Biochemist: How can a small protein grip a surface where exposed strands mix greasy side chains, charges and backbone groups that water already satisfies? The target is a probable chorismate pyruvate-lyase from Paraglaciecola, and the binder is an 80-residue minibinder.

Target: MFTIPSPCLKNWLLDTGSLTERLQSQCTSFHLTLVGQRQAQITLEEFRRVSAPNQELNLEEWQVREVLLWGDNQPWVFARSILPQRLCESDFVNLNTKPLGQLIFNDERFKRMPFELTHMSPSKDFLEKLHIESEMKLWGRRSAFTFEDLQMTVSEVFLPNSPAYQEMK

Starting binder: SREERMDRAAEEIARLAREMGSPEARNGVYLLAIWYDELPNGEVVASVSIEEDGRPETVKVTGRNLEEALRKLLEWLRSQ

A model of the two together, with the target as the first chain:
């Protein structure tokens, strides 16, 4: 089914464990590159579907952080995070060079909401930006997190050469 | 086929959401048109972001399954 993941793919998409550690187990060489991090004004409405109801609108400044996770010199996952500025300035968090998932599993104050899924064709700009030749539809997942009174969203797109797309035997 | 209908519905939803100012779709973000969550009882919540009166809004619908949720979401968008 084009819009329903196979059992193998669903296992990747809904895995609540460390995606970084799982990817590392599938390759000899693993690394992360920072694609960009920029300040953006994003209203709380983008998080409302995963936030507590009746929360007062917060006009907090946000950071959009984008990374690639590489296995054996192939791009496997593109991750986009929408993070409150206060979290990025925290002494607890060095987000410029670390996978956010690593921080989340090490601190009990992070609470994760259930995953939401998507399966869409990537834009031409996305393909060009990441130097991807395939035009196949890609699967993505996202989850919202809370840390004290802060909220954030992490989304991950599984790229064409990802082990998530490997056929089960 | 069912898969072809769902696929076309998802693409049309993404197109309409982009035309309605979705910040996720409009900002060139590759996959942020439609999101869905399967509930424990088998129902599916589908959602998309749009812009209404200069503010981002999230439209959510619930269906018995993914196909119904997408159909309802598409019908809602087309009625605007």
């Amino acid at each position: 089914m084009f819009t329903i993941p196979s059992p193998c793919l669903k296992n990747w998409l809904l895995d609540t464990g460390s995606l970084t550690e799982r990817l590392q187990s599938q390759c000899t060489s693993f690394h992360l590159t920072l694609v960009g991090q920029r300040q953006a004004q994003i209203t709380l409405e983008e998080f409302r579907r995963v936030s507590a109801p009746n929360q007062e609108l917060n006009l907090e400044e946000w950071q959009v952080r984008e990374v690639l996770l590489w296995g054996d010199n192939q791009p496997w996952v593109f991750a986009r995070s929408i993070l409150p500025q206060r979290l990025c300035e925290s002494d607890f968090v060095n987000l410029n060079t670390k996978p956010l998932g690593q921080l989340i599993f090490n601190d009990e104050r992070f609470k994760r909401m259930p995953f939401e899924l998507t399966h869409m064709s990537p834009s031409k700009d996305f393909l060009e930006k990441l130097h991807i030749e395939s035009e196949m539809k890609l699967w993505g997942r996202r989850s919202a997190f809370t840390f004290e009174d802060l909220q954030m969203t992490v989304s991950e797109v599984f790229l064409p050469n990802s082990p998530a797309y490997q056929e089960m035997k | 086929s069912r898969e072809e209908r769902m696929d076309r519905a998802a693409e049309e939803i993404a197109r309409l959401a982009r035309e309605m100012g979705s910040p996720e779709a409009r900002n060139g973000v590759y996959l942020l048109a439609i999101w869905y969550d399967e509930l424990p009882n088998g129902e599916v919540v589908a959602s998309v972001s749009i812009e209404e009166d200069g503010r981002p809004e999230t439209v959510k619908v619930t269906g018995r399954n993914l196909e119904e949720a997408l159909r309802k979401l598409l019908e809602w968008l087309r009625s605007q």

Structural biologist: Its contacts must repay the cost of displacing that water. Every structure and binding effect here is computed rather than measured. Each variant is compared with the parent, the best design so far.

Biochemist: Binder R55, in strand 3, has no steady target contact. Would R55->W be a predicted gain or loss for binding?

Structural biologist: Neither, so the parent stays. The tryptophan only grazes target L44 and R48, probably burying too little to matter.

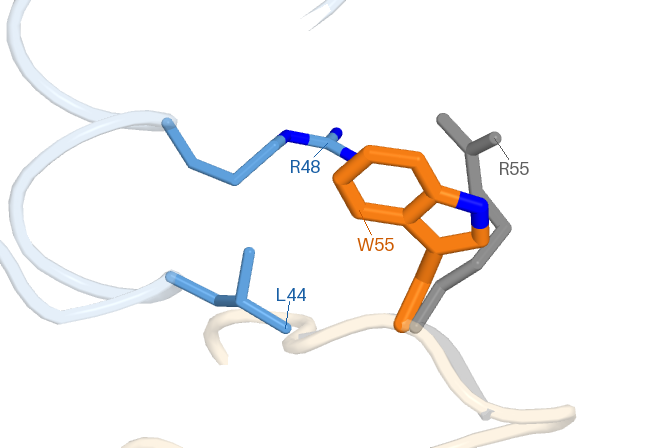
R55->W near target L44 and R48, with the old side chain gray, the new orange and target residues blue. In every panel, a dashed line is a polar contact in that particular model; the discussion ignores those that don't recur across predictions.

Biochemist: Binder E3, in helix 1, rests against target M1, while K60, in strand 3, grazes target R49. Should E3->G/K60->Q raise or lower binding?

Structural biologist: Lower it, most likely. No reliable pose emerges. Glycine may loosen the helix, but the mutations' effects cannot be separated.

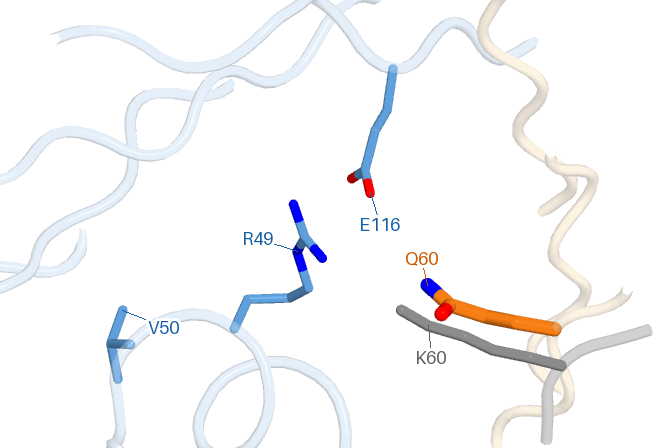
K60->Q with target R49, V50 and E116.

Biochemist: Binder Y36, in strand 1, pairs backbones with target L117, contacts L117 and W139, and hydrogen-bonds to T3's backbone. Does Y36->K enhance predicted binding?

Structural biologist: No, it greatly diminishes it, leaving the pose uncertain. Lysine probably suits that hydrophobic patch poorly.

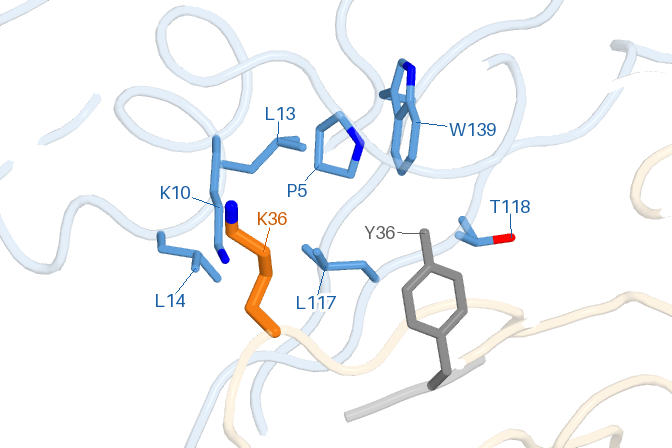
Y36->K with target residues including L117 and W139.

Biochemist: In a binder loop, Y30 lies against target F78, F126 and V157, while L32 has no steady partner. Does Y30->G/L32->V reduce predicted affinity?

Structural biologist: No, it raises it greatly, making this the parent. Both new residues hardly touch the target, but the binder shifts, and its E11, N27 and V29 gain hydrogen bonds to target S121, R80 and E66, respectively. Smaller side chains may let the loop settle differently, though neither mutation earns sole credit.

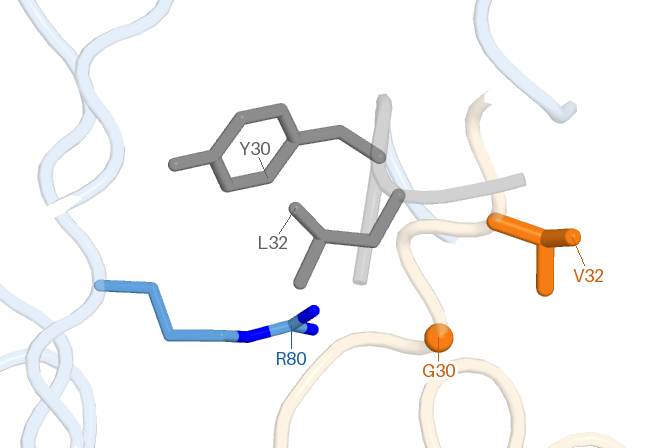
Y30->G/L32->V with target R80.

Biochemist: Binder D7, in helix 1, forms a salt bridge with target K137. Binder W35, in strand 1, covers target E116, L117, T118, R141, R142 and S155. Would D7->A/W35->Y bind any differently?

Structural biologist: Yes, far more weakly, by prediction. Alanine loses the bridge, and tyrosine hydrogen-bonds to target S155 but gives up L117 and R141. Either loss could be responsible.

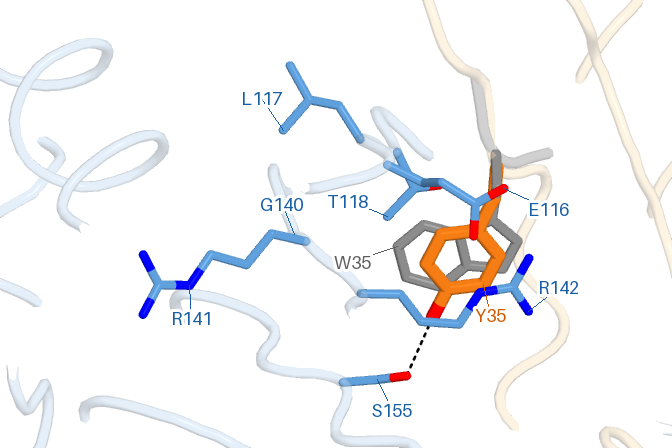
W35->Y with target residues including E116, R142 and S155.

Biochemist: Binder R18, in helix 1, brushes target S123, as binder K60 does R49. Is R18->D/K60->G a better binder than the parent?

Structural biologist: No, it is predicted to be much poorer, with no dependable pose. Such faint contacts don't explain that.

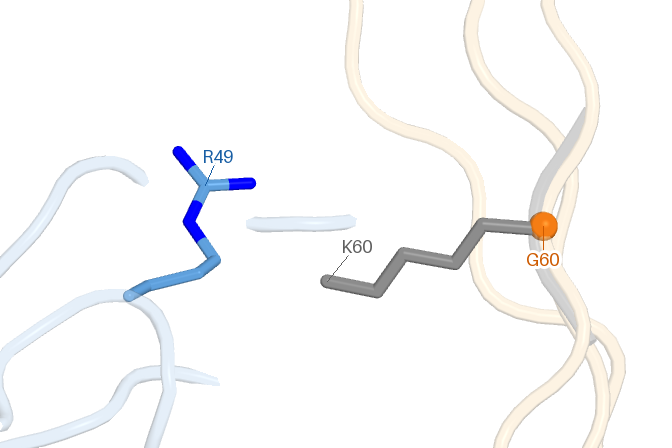
K60->G with target R49.

Biochemist: Binder A10, in helix 1, grazes target F2. Binder loop residue N27 touches target V64 and makes a backbone hydrogen bond to R80. Would A10->S/N27->I be a gain or a loss?

Structural biologist: A large predicted loss, without a clear pose. Serine may suit the phenyl ring poorly, or branched isoleucine may distort the loop.

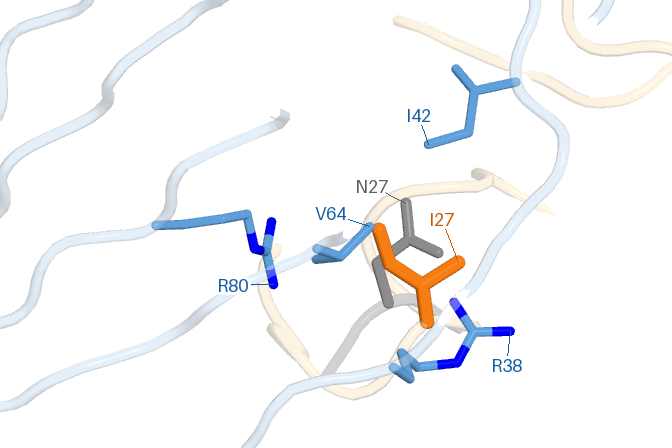
N27->I with target R38, I42, V64 and R80.

Biochemist: Binder Y36 now contacts target F2, L117 and T118, still pairing backbones with L117. Should Y36->H raise or lower binding?

Structural biologist: Lower it sharply, most likely. The placement is uncertain, but a smaller, more polar ring probably covers that patch less well.

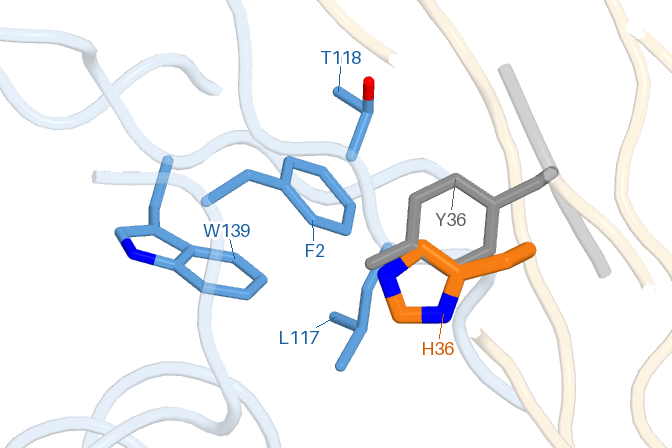
Y36->H with target F2, L117, T118 and W139.

Biochemist: Binder loop residue I34 makes a backbone hydrogen bond to target T118. Is predicted binding enhanced by I34->L?

Structural biologist: No, much diminished, and no pose is trustworthy. Leucine has the same backbone groups, so that contact doesn't explain it. Isoleucine's branching may favor the extended shape the bond needs.

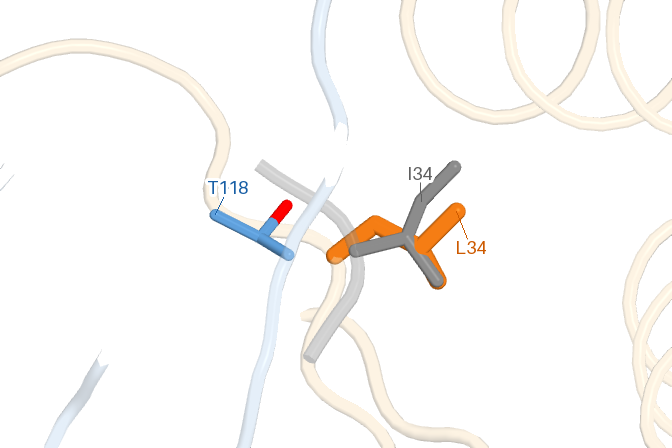
I34->L with target T118.

Biochemist: Binder D37, in strand 1, forms a salt bridge with target R49. Does D37->R reduce modelled affinity?

Structural biologist: No, it raises it, and the mutation is kept. Arginine only brushes target P114, F115 and E116. Positive charge near E116 may outweigh the lost bridge.

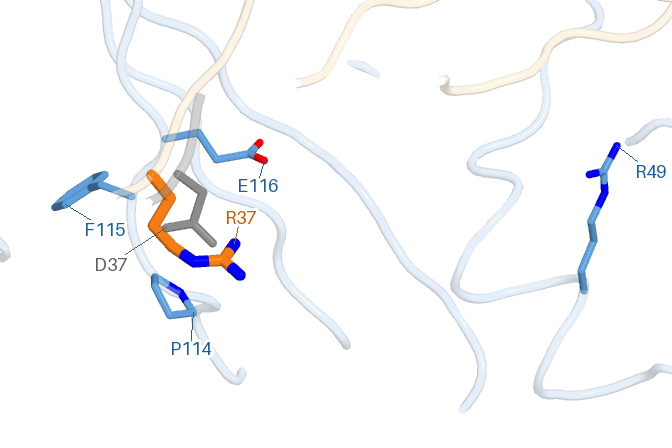
D37->R with target R49, P114, F115 and E116.

Biochemist: Binder D7 still pairs with target K137, and binder W35 still spans the target's strands. Would D7->E/W35->L bind any differently?

Structural biologist: Yes, much more weakly in the prediction. Glutamate trades target K137 for M1, while leucine loses target L117, R141 and S155. The binder's loop also sheds contacts. Leucine may be too small, but the lost bridge could matter too.

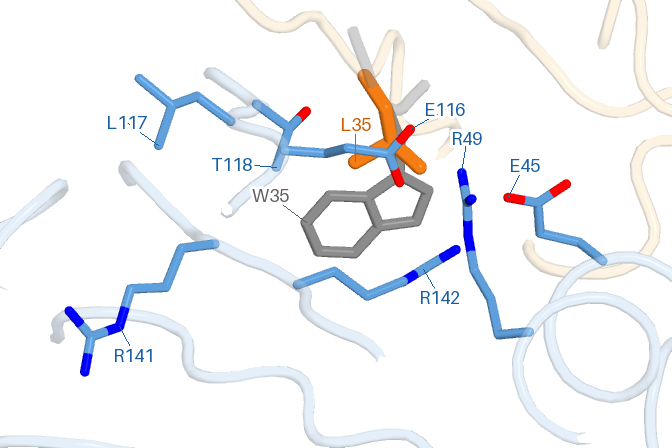
W35->L with target residues including E116, T118 and R142.

Biochemist: Beside that tryptophan, binder Y36 touches target F2 and L117 and hydrogen-bonds to both backbones. Is W35->L/Y36->L a better binder?

Structural biologist: No, it is expected to be far poorer, and has no settled pose. Hydrophobicity alone apparently cannot replace the two broad rings.

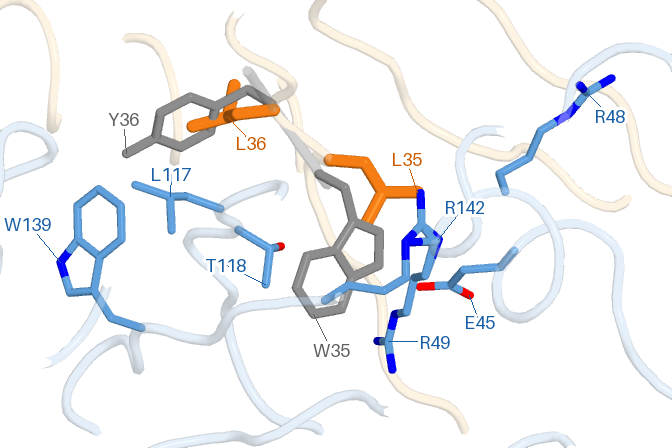
W35->L/Y36->L with target residues including L117, W139 and R142.

Biochemist: Would Y36->N, replacing that same tyrosine against target F2 and L117, be a gain or a loss?

Structural biologist: A predicted loss. Asparagine keeps the backbone pairing and adds a hydrogen bond to target L117's backbone, but loses the ring's contacts. That extra bond may explain why the drop is milder than with lysine or histidine.

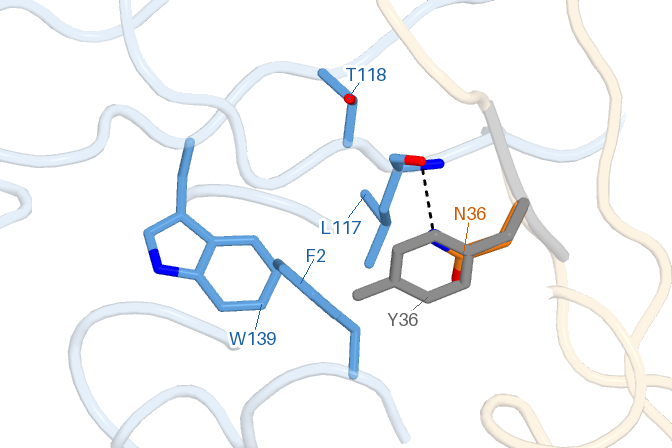
Y36->N with target F2, L117, T118 and W139.

Biochemist: Binder P56, in strand 3, sits against target T43. Should P56->V raise or lower binding?

Structural biologist: Neither, by prediction, so proline stays. The pose shifts and valine meets target L44 and E45. Contacts gained and lost elsewhere seem to cancel.

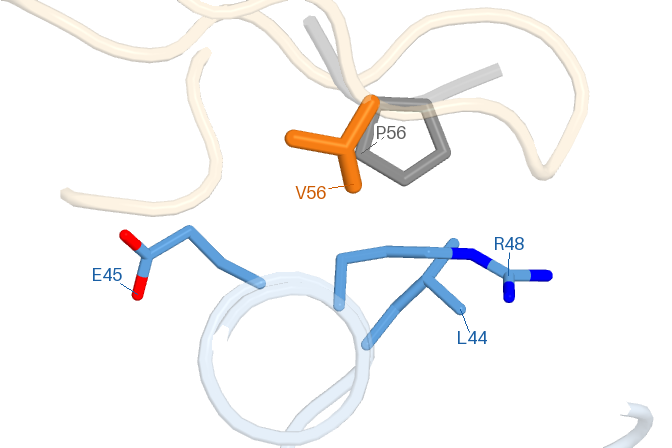
P56->V with target L44, E45 and R48.

Biochemist: Binder G30 grazes target R80, S123 and D125, while E57, in binder strand 3, has no steady partner. Does G30->Y/E57->K enhance predicted binding?

Structural biologist: Yes, and both mutations carry forward. In a shifted pose, tyrosine lies against target T118, M120, S121 and V157 and hydrogen-bonds to the backbones of L138 and G140. This largely different seat may be why restoring it is compatible with a gain. Lysine makes no steady contact, though its charge could contribute.

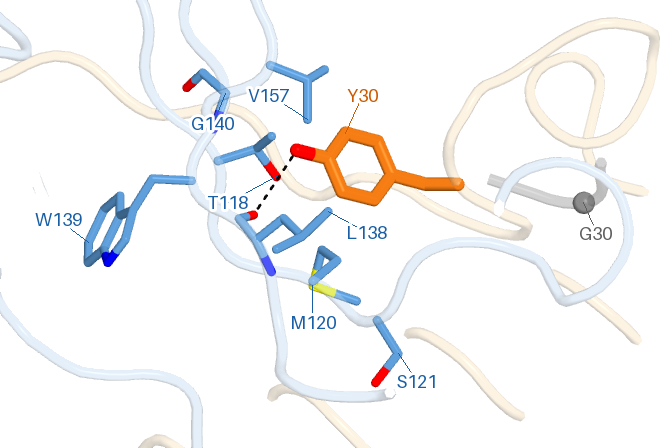
G30->Y with target residues including M120, L138, G140 and V157.

Biochemist: Binder L70, in helix 2, rests on target F2. Does L70->D reduce predicted affinity?

Structural biologist: Yes, greatly. The binder sits differently, and aspartate finds no steady partner. A charge probably disfavors that hydrophobic contact or unsettles the binder's fold.

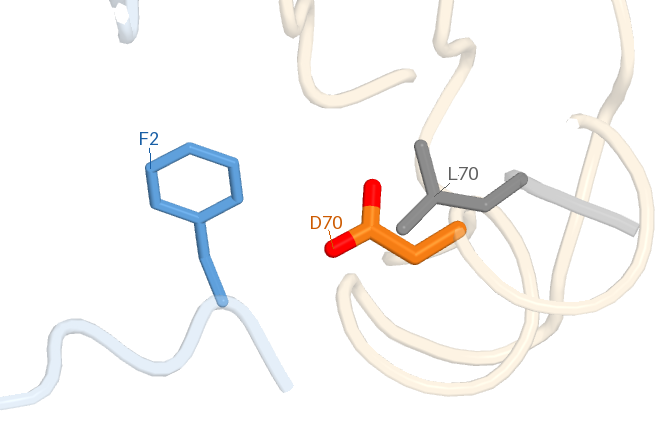
L70->D with target F2.

Biochemist: Which design ranks highest overall?

Structural biologist: The one carrying L32->V/D37->R/E57->K, with Y30 restored. It is predicted to bind far better than the start, with a confidently modelled interface.

Its sequence: SREERMDRAAEEIARLAREMGSPEARNGVYLVAIWYRELPNGEVVASVSIEEDGRPKTVKVTGRNLEEALRKLLEWLRSQ

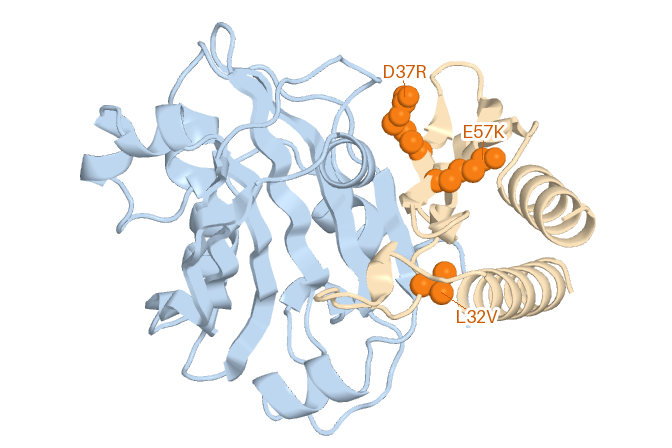
The final complex, with the target pale blue, the binder pale orange and side chains differing from the start as orange spheres.

Biochemist: What does this target want from a binder?

Structural biologist: The predictions favor backbone hydrogen bonds to target L117 and T118, flanked by large aromatics. On the binder, that means isoleucine at 34, tryptophan at 35 across the target's strands, and tyrosine at 36 against target F2, L117 and W139. Arginine is preferred to aspartate at 37, near target E116.

Binder L70 supplies hydrophobic cover for target F2, and binder D7 pairs with target K137, though no variant isolates that bridge. Tyrosine at binder position 30 seems useful when the loop seats it near target M120.

Avoid shrinking the rings at binder positions 35 and 36, putting charge at 36 or 70, or treating leucine as equivalent to isoleucine at 34. The hydrophobic replacements at 55 and 56 bring no predicted benefit.